Student: What surface of the target does this binder cover?

Tutor: The target is 5-hydroxyisourate hydrolase. The 83-residue minibinder lays its strands across several of the enzyme's strands and their adjoining loops. Every structure and verdict on binding here comes from computation rather than experiment.

Student: The target sequence is: MNTITTHVLDTAVGKPATGVSISLEQHGSNGWQPVSKGSTDADGRIKDLTPQGLGAGQYRLVADLASFFAASGRETLYASAQIDFVLPEQGGHYHLPFLISPWSWSTYRGS

The starting binder is: MVVKETDNYRVIVDFDKNGRIVNIVLQMKKADKKTAEEVARQLREKFDVKVTLWEDKDDKKIYILFIKPRKNGEYIATQILLQ

In silico complex, binder last:
């Protein structure tokens, strides 16, 4: 079984992004199906995003950027940010962070 | 906007709607905390910036410096890219 974590960092202010809604979805024969959902805490993290683990398959994390920036009165063109990823049969741990600002966003992998 | 990527680091520059640099993100790869803290100290010493260090607890070799220039952001970004 695989586990994933995420972390949302607000690069415009140099701090974790609190209160960002994150949805984890799995791609199936009928499209995307919900797997897990949460809101980032004071450290920009979601506890127990994958409490039972994930099997092999195609997944995505969807972060609601529009609501987050609107809550602080900041305009953005972005409705959401998505990370599409594939998990293998052999289990592992994957950290999939978002670096967000009103005018750009990115993700990264260290290893 | 990613403006430089190497095996050892990645530099992102964020702009406001007026085209001014609002922060510089230095992602250090294959680093340790002591090295990242020293880089942060050197940046604060050399430039008029606020630097916040973030440690990736899920990948102990990744450190991110949030570098917020108080002024001269383009000059500071250029100096970082020359390293």
């Amino acid at each position: 079984m695989n586990t994933i974590t995420t972390h949302v960092l607000d690069t415009a202010v140099g701090k974790p992004a609190t209160g960002v809604s994150i949805s984890l979805e799995q791609h199936g024969s009928n499209g995307w199906q919900p797997v897990s959902k949460g809101s980032t805490d004071a450290d920009g993290r979601i506890k127990d995003l994958t409490p039972q683990g994930l099997g092999a398959g195609q997944y995505r994390l969807v972060a609601d950027l529009a609501s987050f920036f609107a809550a602080s009165g900041r305009e953005t063109l972005y409705a959401s940010a998505q990370i599409d990823f594939v998990l293998p049969e052999q289990g592992g741990h994957y950290h999939l962070p978002f670096l967000i600002s009103p005018w750009s966003w990115s993700t990264y992998r260290g290893s | 906007m990613v403006v430089k990527e190497t095996d050892n680091y990645r530099v992102i520059v964020d702009f406001d709607k007026n085209g001014r640099i609002v922060n510089i993100v230095l992602q250090m790869k294959k680093a340790d905390k002591k090295t990242a803290e020293e880089v942060a100290r050197q940046l604060r010493e050399k430039f008029d910036v606020k630097v916040t260090l973030w440690e990736d607890k899920d990948d102990k070799k990744i450190y991110i410096l949030f570098i917020k220039p108080r002024k001269n952001g383009e000059y500071i970004a250029t100096q970082i890219l020359l390293q």

Each variant is built on the best design so far, the baseline, and compared with it. Binder D14, in strand 2, hydrogen-bonds to target T11 and S104. Is D14E predicted to be beneficial, detrimental or neutral?

Tutor: Neutral, so the baseline stays. Glutamate keeps both bonds, suggesting there is room for its extra length.

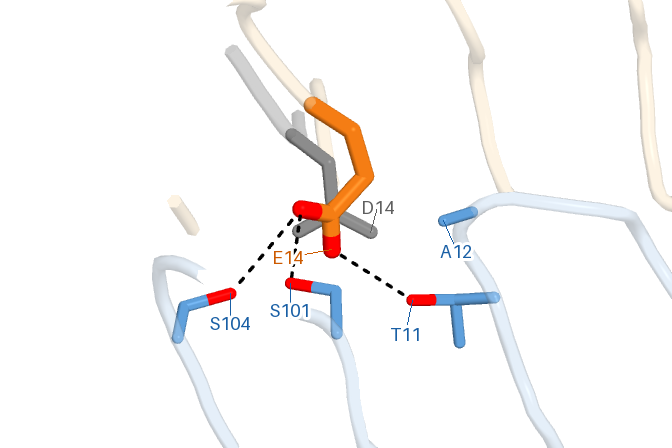
D14E, with the old side chain gray, the new one orange, and target T11, A12, S101 and S104 blue. Only one of the repeated predictions is pictured each time, with dashes for its possible hydrogen bonds; the description keeps to bonds found in a majority of the models.

Student: Binder loop residue K17 rests against target W103, and Q27, in strand 3, against target Y108. Would you expect K17E/Q27R to help engagement?

Tutor: No, it should hinder it. No reliable bound arrangement emerges, and either charge change could be responsible.

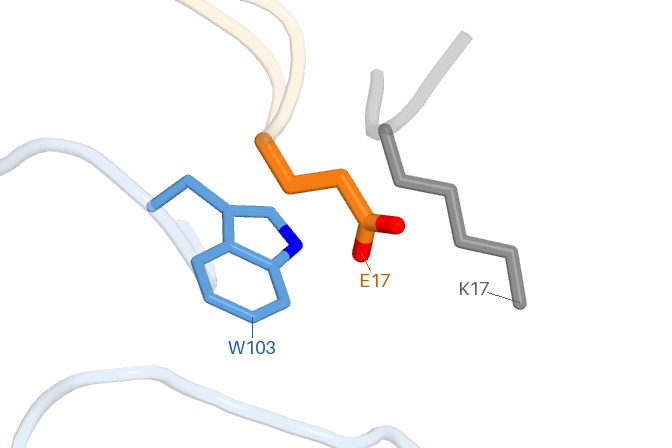
K17E beside target W103.

Student: Binder W54, in strand 4, covers target H7 and L9, while loop residue D58 pairs with target R45 and touches H95. Could W54E/D58Q tighten the hold?

Tutor: No, a looser hold is predicted, with the binder's placement uncertain. Losing either the aromatic ring or the salt bridge might explain it.

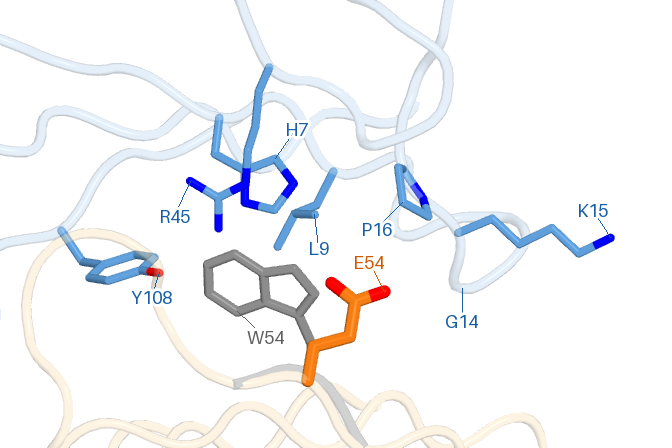
W54E laid onto the earlier pose, near target H7, L9, P16 and R45.

Student: Binder I64, in strand 5, touches target Y108. Is I64F predicted to be the better binder?

Tutor: Yes, and it becomes the baseline. Phenylalanine reaches target L9, probably filling hydrophobic space better. Binder V2, I12 and F15 gain contacts with target Y108, L99 and S104, respectively. Binder R10 and D56 lose hydrogen bonds, and Q27 now meets target Y108 through a hydrogen bond instead of packing.

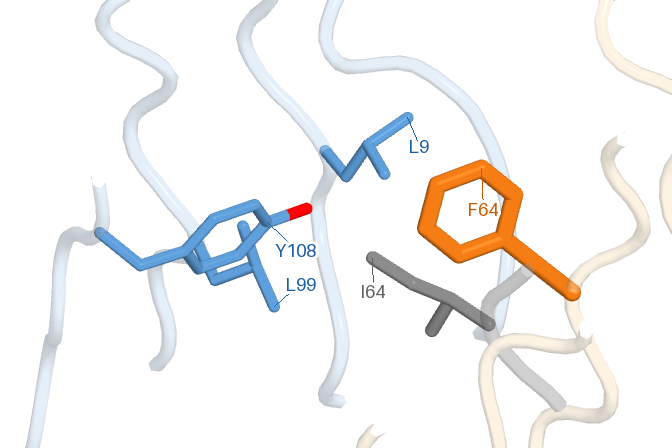
I64F among target L9, L99 and Y108.

Student: Is predicted binding better after Q27I replaces that glutamine, or not?

Tutor: It's worse. Isoleucine touches target Y108 but cannot hydrogen-bond to it. That may be the cost, along with losing the new contacts of binder V2, I12 and F15.

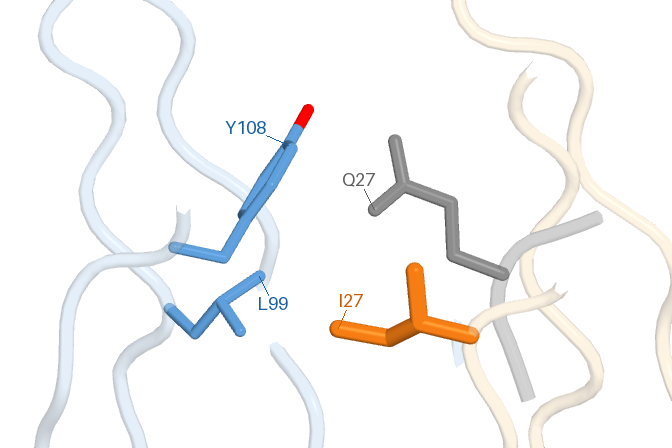
Q27I near target L99 and Y108.

Student: Binder R10, in strand 2, lies against target Y108. Which label fits R10L: beneficial, detrimental or neutral?

Tutor: Neutral in the prediction, so it isn't kept. Leucine touches the same ring, suggesting this contact needs no charge.

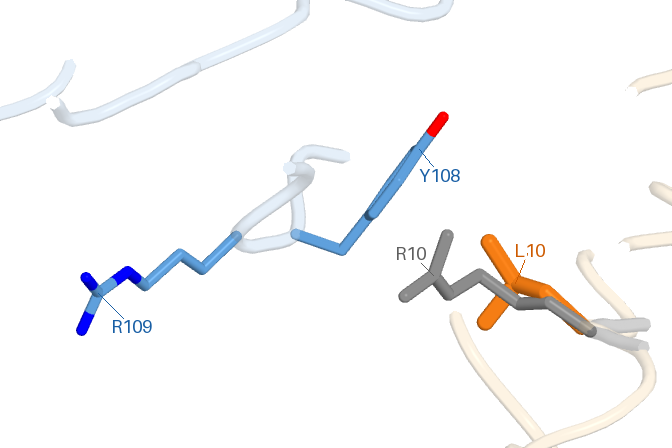
R10L beside target Y108 and R109.

Student: Binder Q27 hydrogen-bonds to target Y108, and D58 pairs with target R45. Should Q27M/D58E help engagement?

Tutor: No, it should hinder it. Methionine only leans on target Y108, while glutamate moves to target H93 and H95. Both original polar links disappear, so either replacement could be at fault.

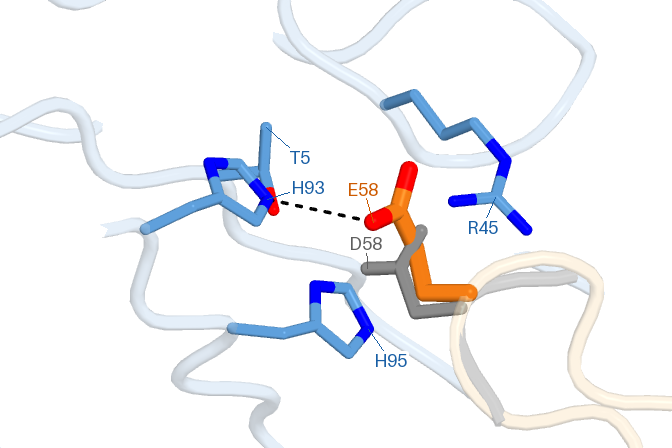
D58E, with the old binder laid onto the new pose, near target R45, H93 and H95.

Student: Binder F15, in strand 2, touches target S104 and bonds to it through its own backbone. Could F15G give a tighter hold?

Tutor: No, the modelled hold is looser. Glycine only grazes the target, and its flexibility may unsettle the strand that supplies the bond.

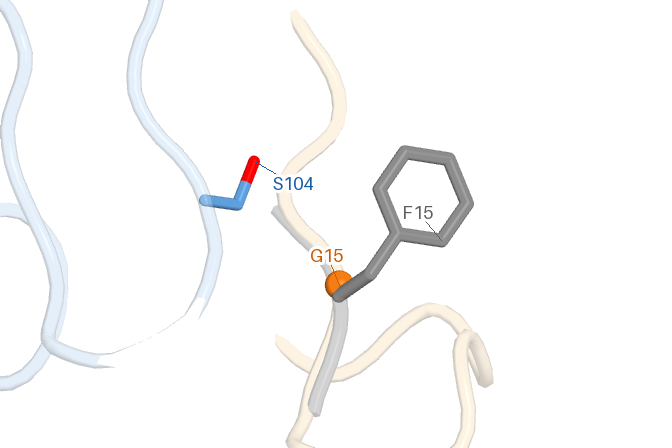
F15G beside target S104.

Student: Is F15P, at that same contact with target S104, predicted to be better?

Tutor: No, worse. Proline touches target W103 and S104, but the backbone bond is gone, plausibly because proline lacks an amide hydrogen and fits strands poorly.

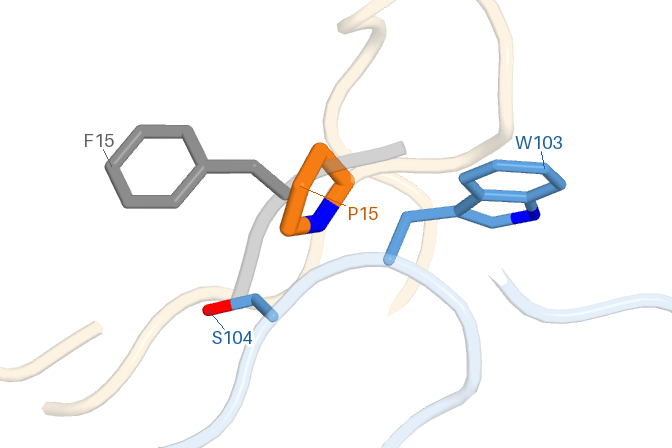
F15P beside target W103 and S104.

Student: Binder K68, in strand 5, hydrogen-bonds to the backbone of target A12. Is binding better after K68F, or not?

Tutor: Predicted better, yes, and it joins I64F in the baseline. The ring settles against target A12 and V13, whose nonpolar side chains probably suit it better than they suit lysine.

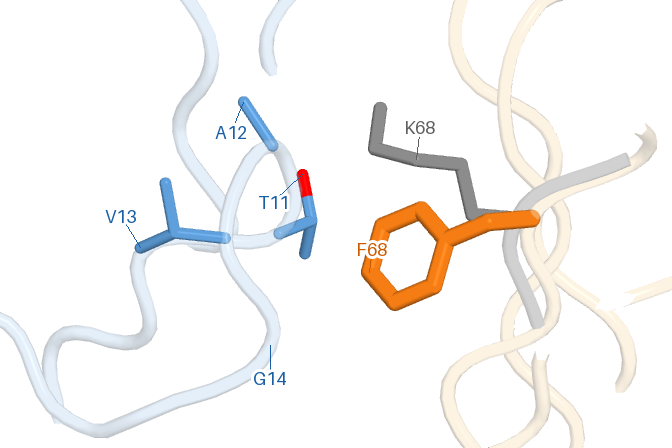
K68F near target T11, A12, V13 and G14.

Student: Binder W54 now covers target H7, L9 and P16. Is W54S beneficial, detrimental or neutral?

Tutor: Strongly detrimental, by prediction. The binder finds no dependable position, probably because serine is too small to cover that patch.

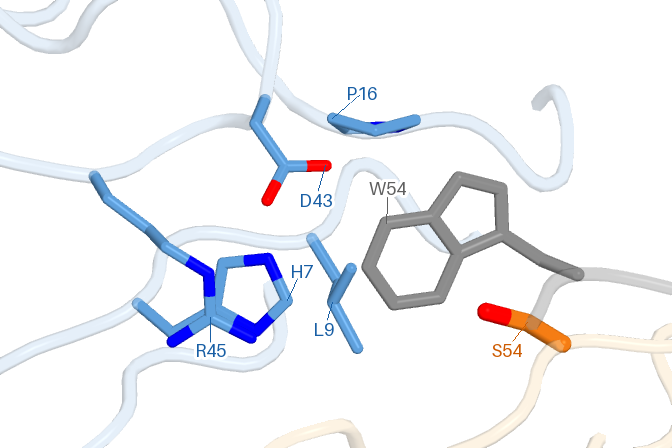
W54S near target H7, L9 and P16.

Student: Binder Q27 still hydrogen-bonds to target Y108. Would you expect Q27M alone to help?

Tutor: No, it should hinder engagement. Like isoleucine, methionine touches the tyrosine without bonding to it, which suggests the polar amide matters.

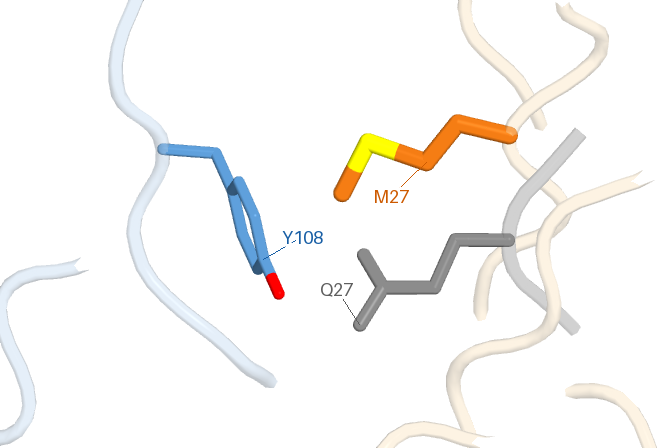
Q27M beside target Y108.

Student: Binder R10 touches target Y108, and F68 touches target A12 and V13. Could R10Y/F68V tighten the hold?

Tutor: No, a far looser hold is predicted, without a convincing complex. Valine may be too short or tyrosine too bulky, but their effects can't be separated.

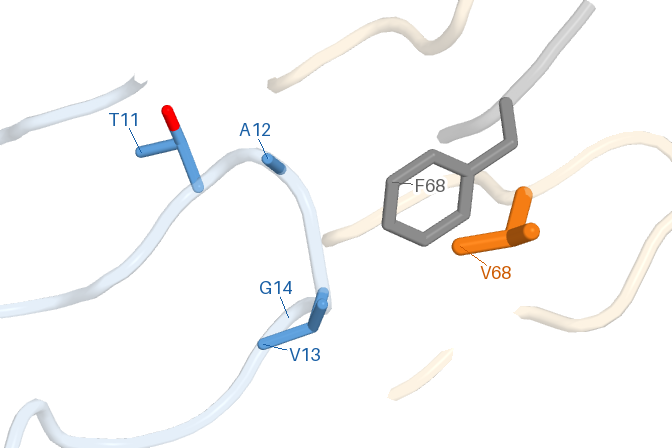
F68V near target A12, V13 and G14.

Student: Binder F15 has its packing and backbone bond with target S104. Is F15L predicted to be the better binder?

Tutor: No, comparable, so F15 stays. Leucine preserves both interactions. Given glycine and proline, a regular strand backbone seems more important than the ring.

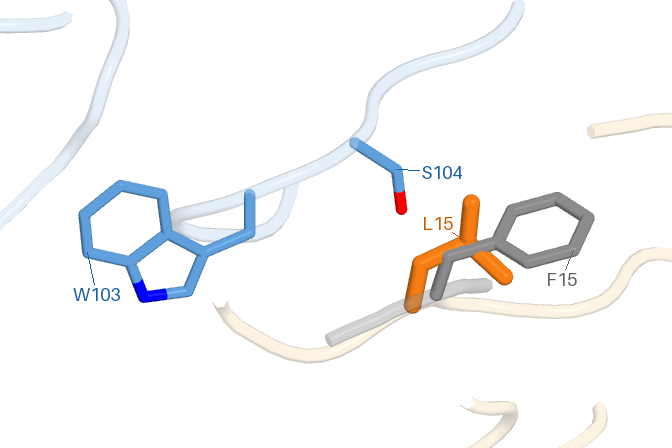
F15L beside target W103 and S104.

Student: Binder K17 lies against target W103. Is binding better after K17F, or not?

Tutor: It's predicted to be far worse. Phenylalanine still touches W103, so that contact doesn't explain it. Binder V2, R10 and I12 lose their packing, hinting at a wider shift.

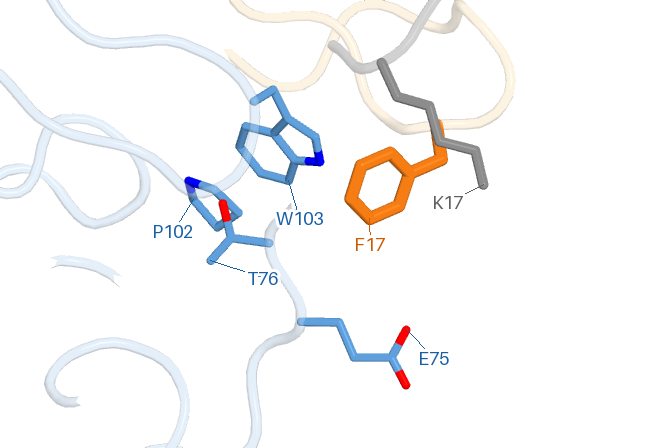
K17F near target E75, P102 and W103.

Student: The backbone of binder M1, in strand 1, hydrogen-bonds to target S106, and binder D14 bonds to target T11. How would you label M1Q/D14Q?

Tutor: Strongly detrimental in the prediction. Binder Q14 bonds to target T11 and S101, but binder positions 1 and 15 lose their backbone bonds. The strands may sit differently, and either replacement could cause that.

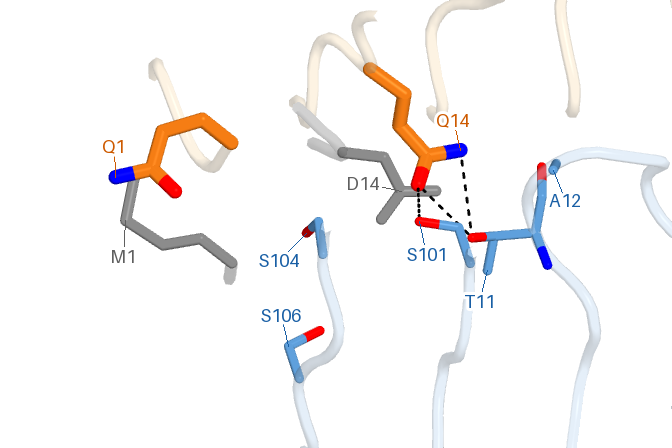
M1Q/D14Q near target T11, S101, S104 and S106.

Student: Binder F64 touches target L9. Would you expect F64I to help engagement?

Tutor: No, it should hinder it greatly. Isoleucine returns to target Y108, while binder V2 and I12 lose their packing and F15 its backbone bond. The ring appears to help seat the whole sheet.

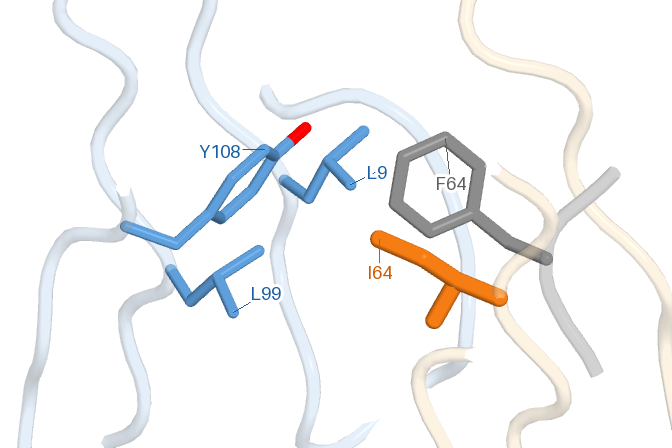
F64I among target L9, L99 and Y108.

Student: Binder W54 covers target H7, L9 and P16, and D58 forms a salt bridge with target R45. Could W54Y/D58E give a tighter hold?

Tutor: Yes, a far tighter predicted hold, and both are kept. Tyrosine covers the same patch and adds hydrogen bonds to target H7 and D43. Glutamate touches target R45 without the salt bridge. A ring with a polar tip plausibly suits this site, though neither replacement is tested alone.

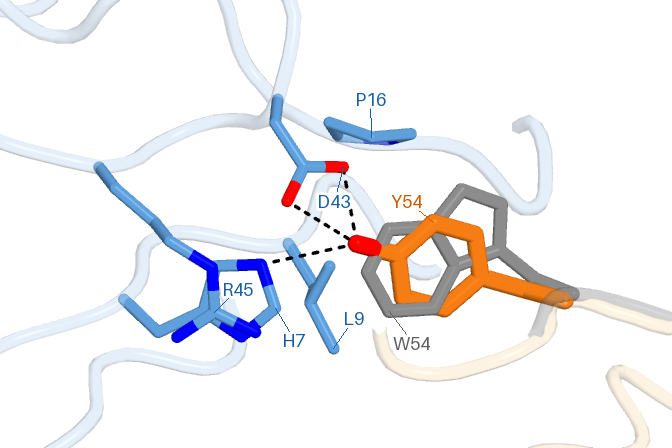
W54Y among target H7, L9, P16, D43 and R45.

Student: Which design is best overall?

Tutor: The one carrying W54Y/D58E/I64F/K68F, predicted to bind far better than the start, with a confidently modelled interface. Its sequence is: MVVKETDNYRVIVDFDKNGRIVNIVLQMKKADKKTAEEVARQLREKFDVKVTLYEDKEDKKIYFLFIFPRKNGEYIATQILLQ

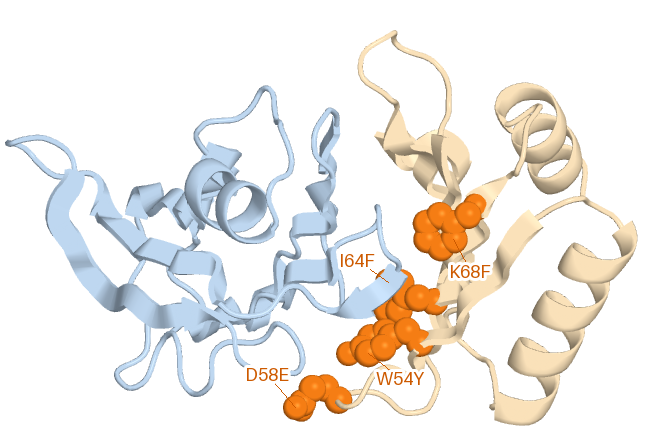
The final complex, with the target pale blue, the binder pale orange, and side chains that differ from the start as orange spheres.

Student: So what does this target want from a binder?

Tutor: The predictions favor a sheet that presents aromatic rings to the target stretch from H7 to P16. Binder F64 on target L9 and F68 on target A12 and V13 have the clearest support, with the unchanged binder F66 between them. At binder position 54 they favor a large ring, with tyrosine best when accompanied by E58.

Around that core, they favor an acid at binder position 14 for target T11 and S104, and phenylalanine or leucine at 15 to preserve the backbone bond. Arginine and leucine serve equally at binder position 10. In the final model, binder K17 touches target W103 and pairs with target E75, while binder D56 pairs with target R45. Glutamine fares best at binder position 27, although its bond to target Y108 is not evident in that model.

On the binder, the predictions argue against glycine or proline at 15, phenylalanine at 17, isoleucine or methionine at 27, and giving up the rings at 54 or 64.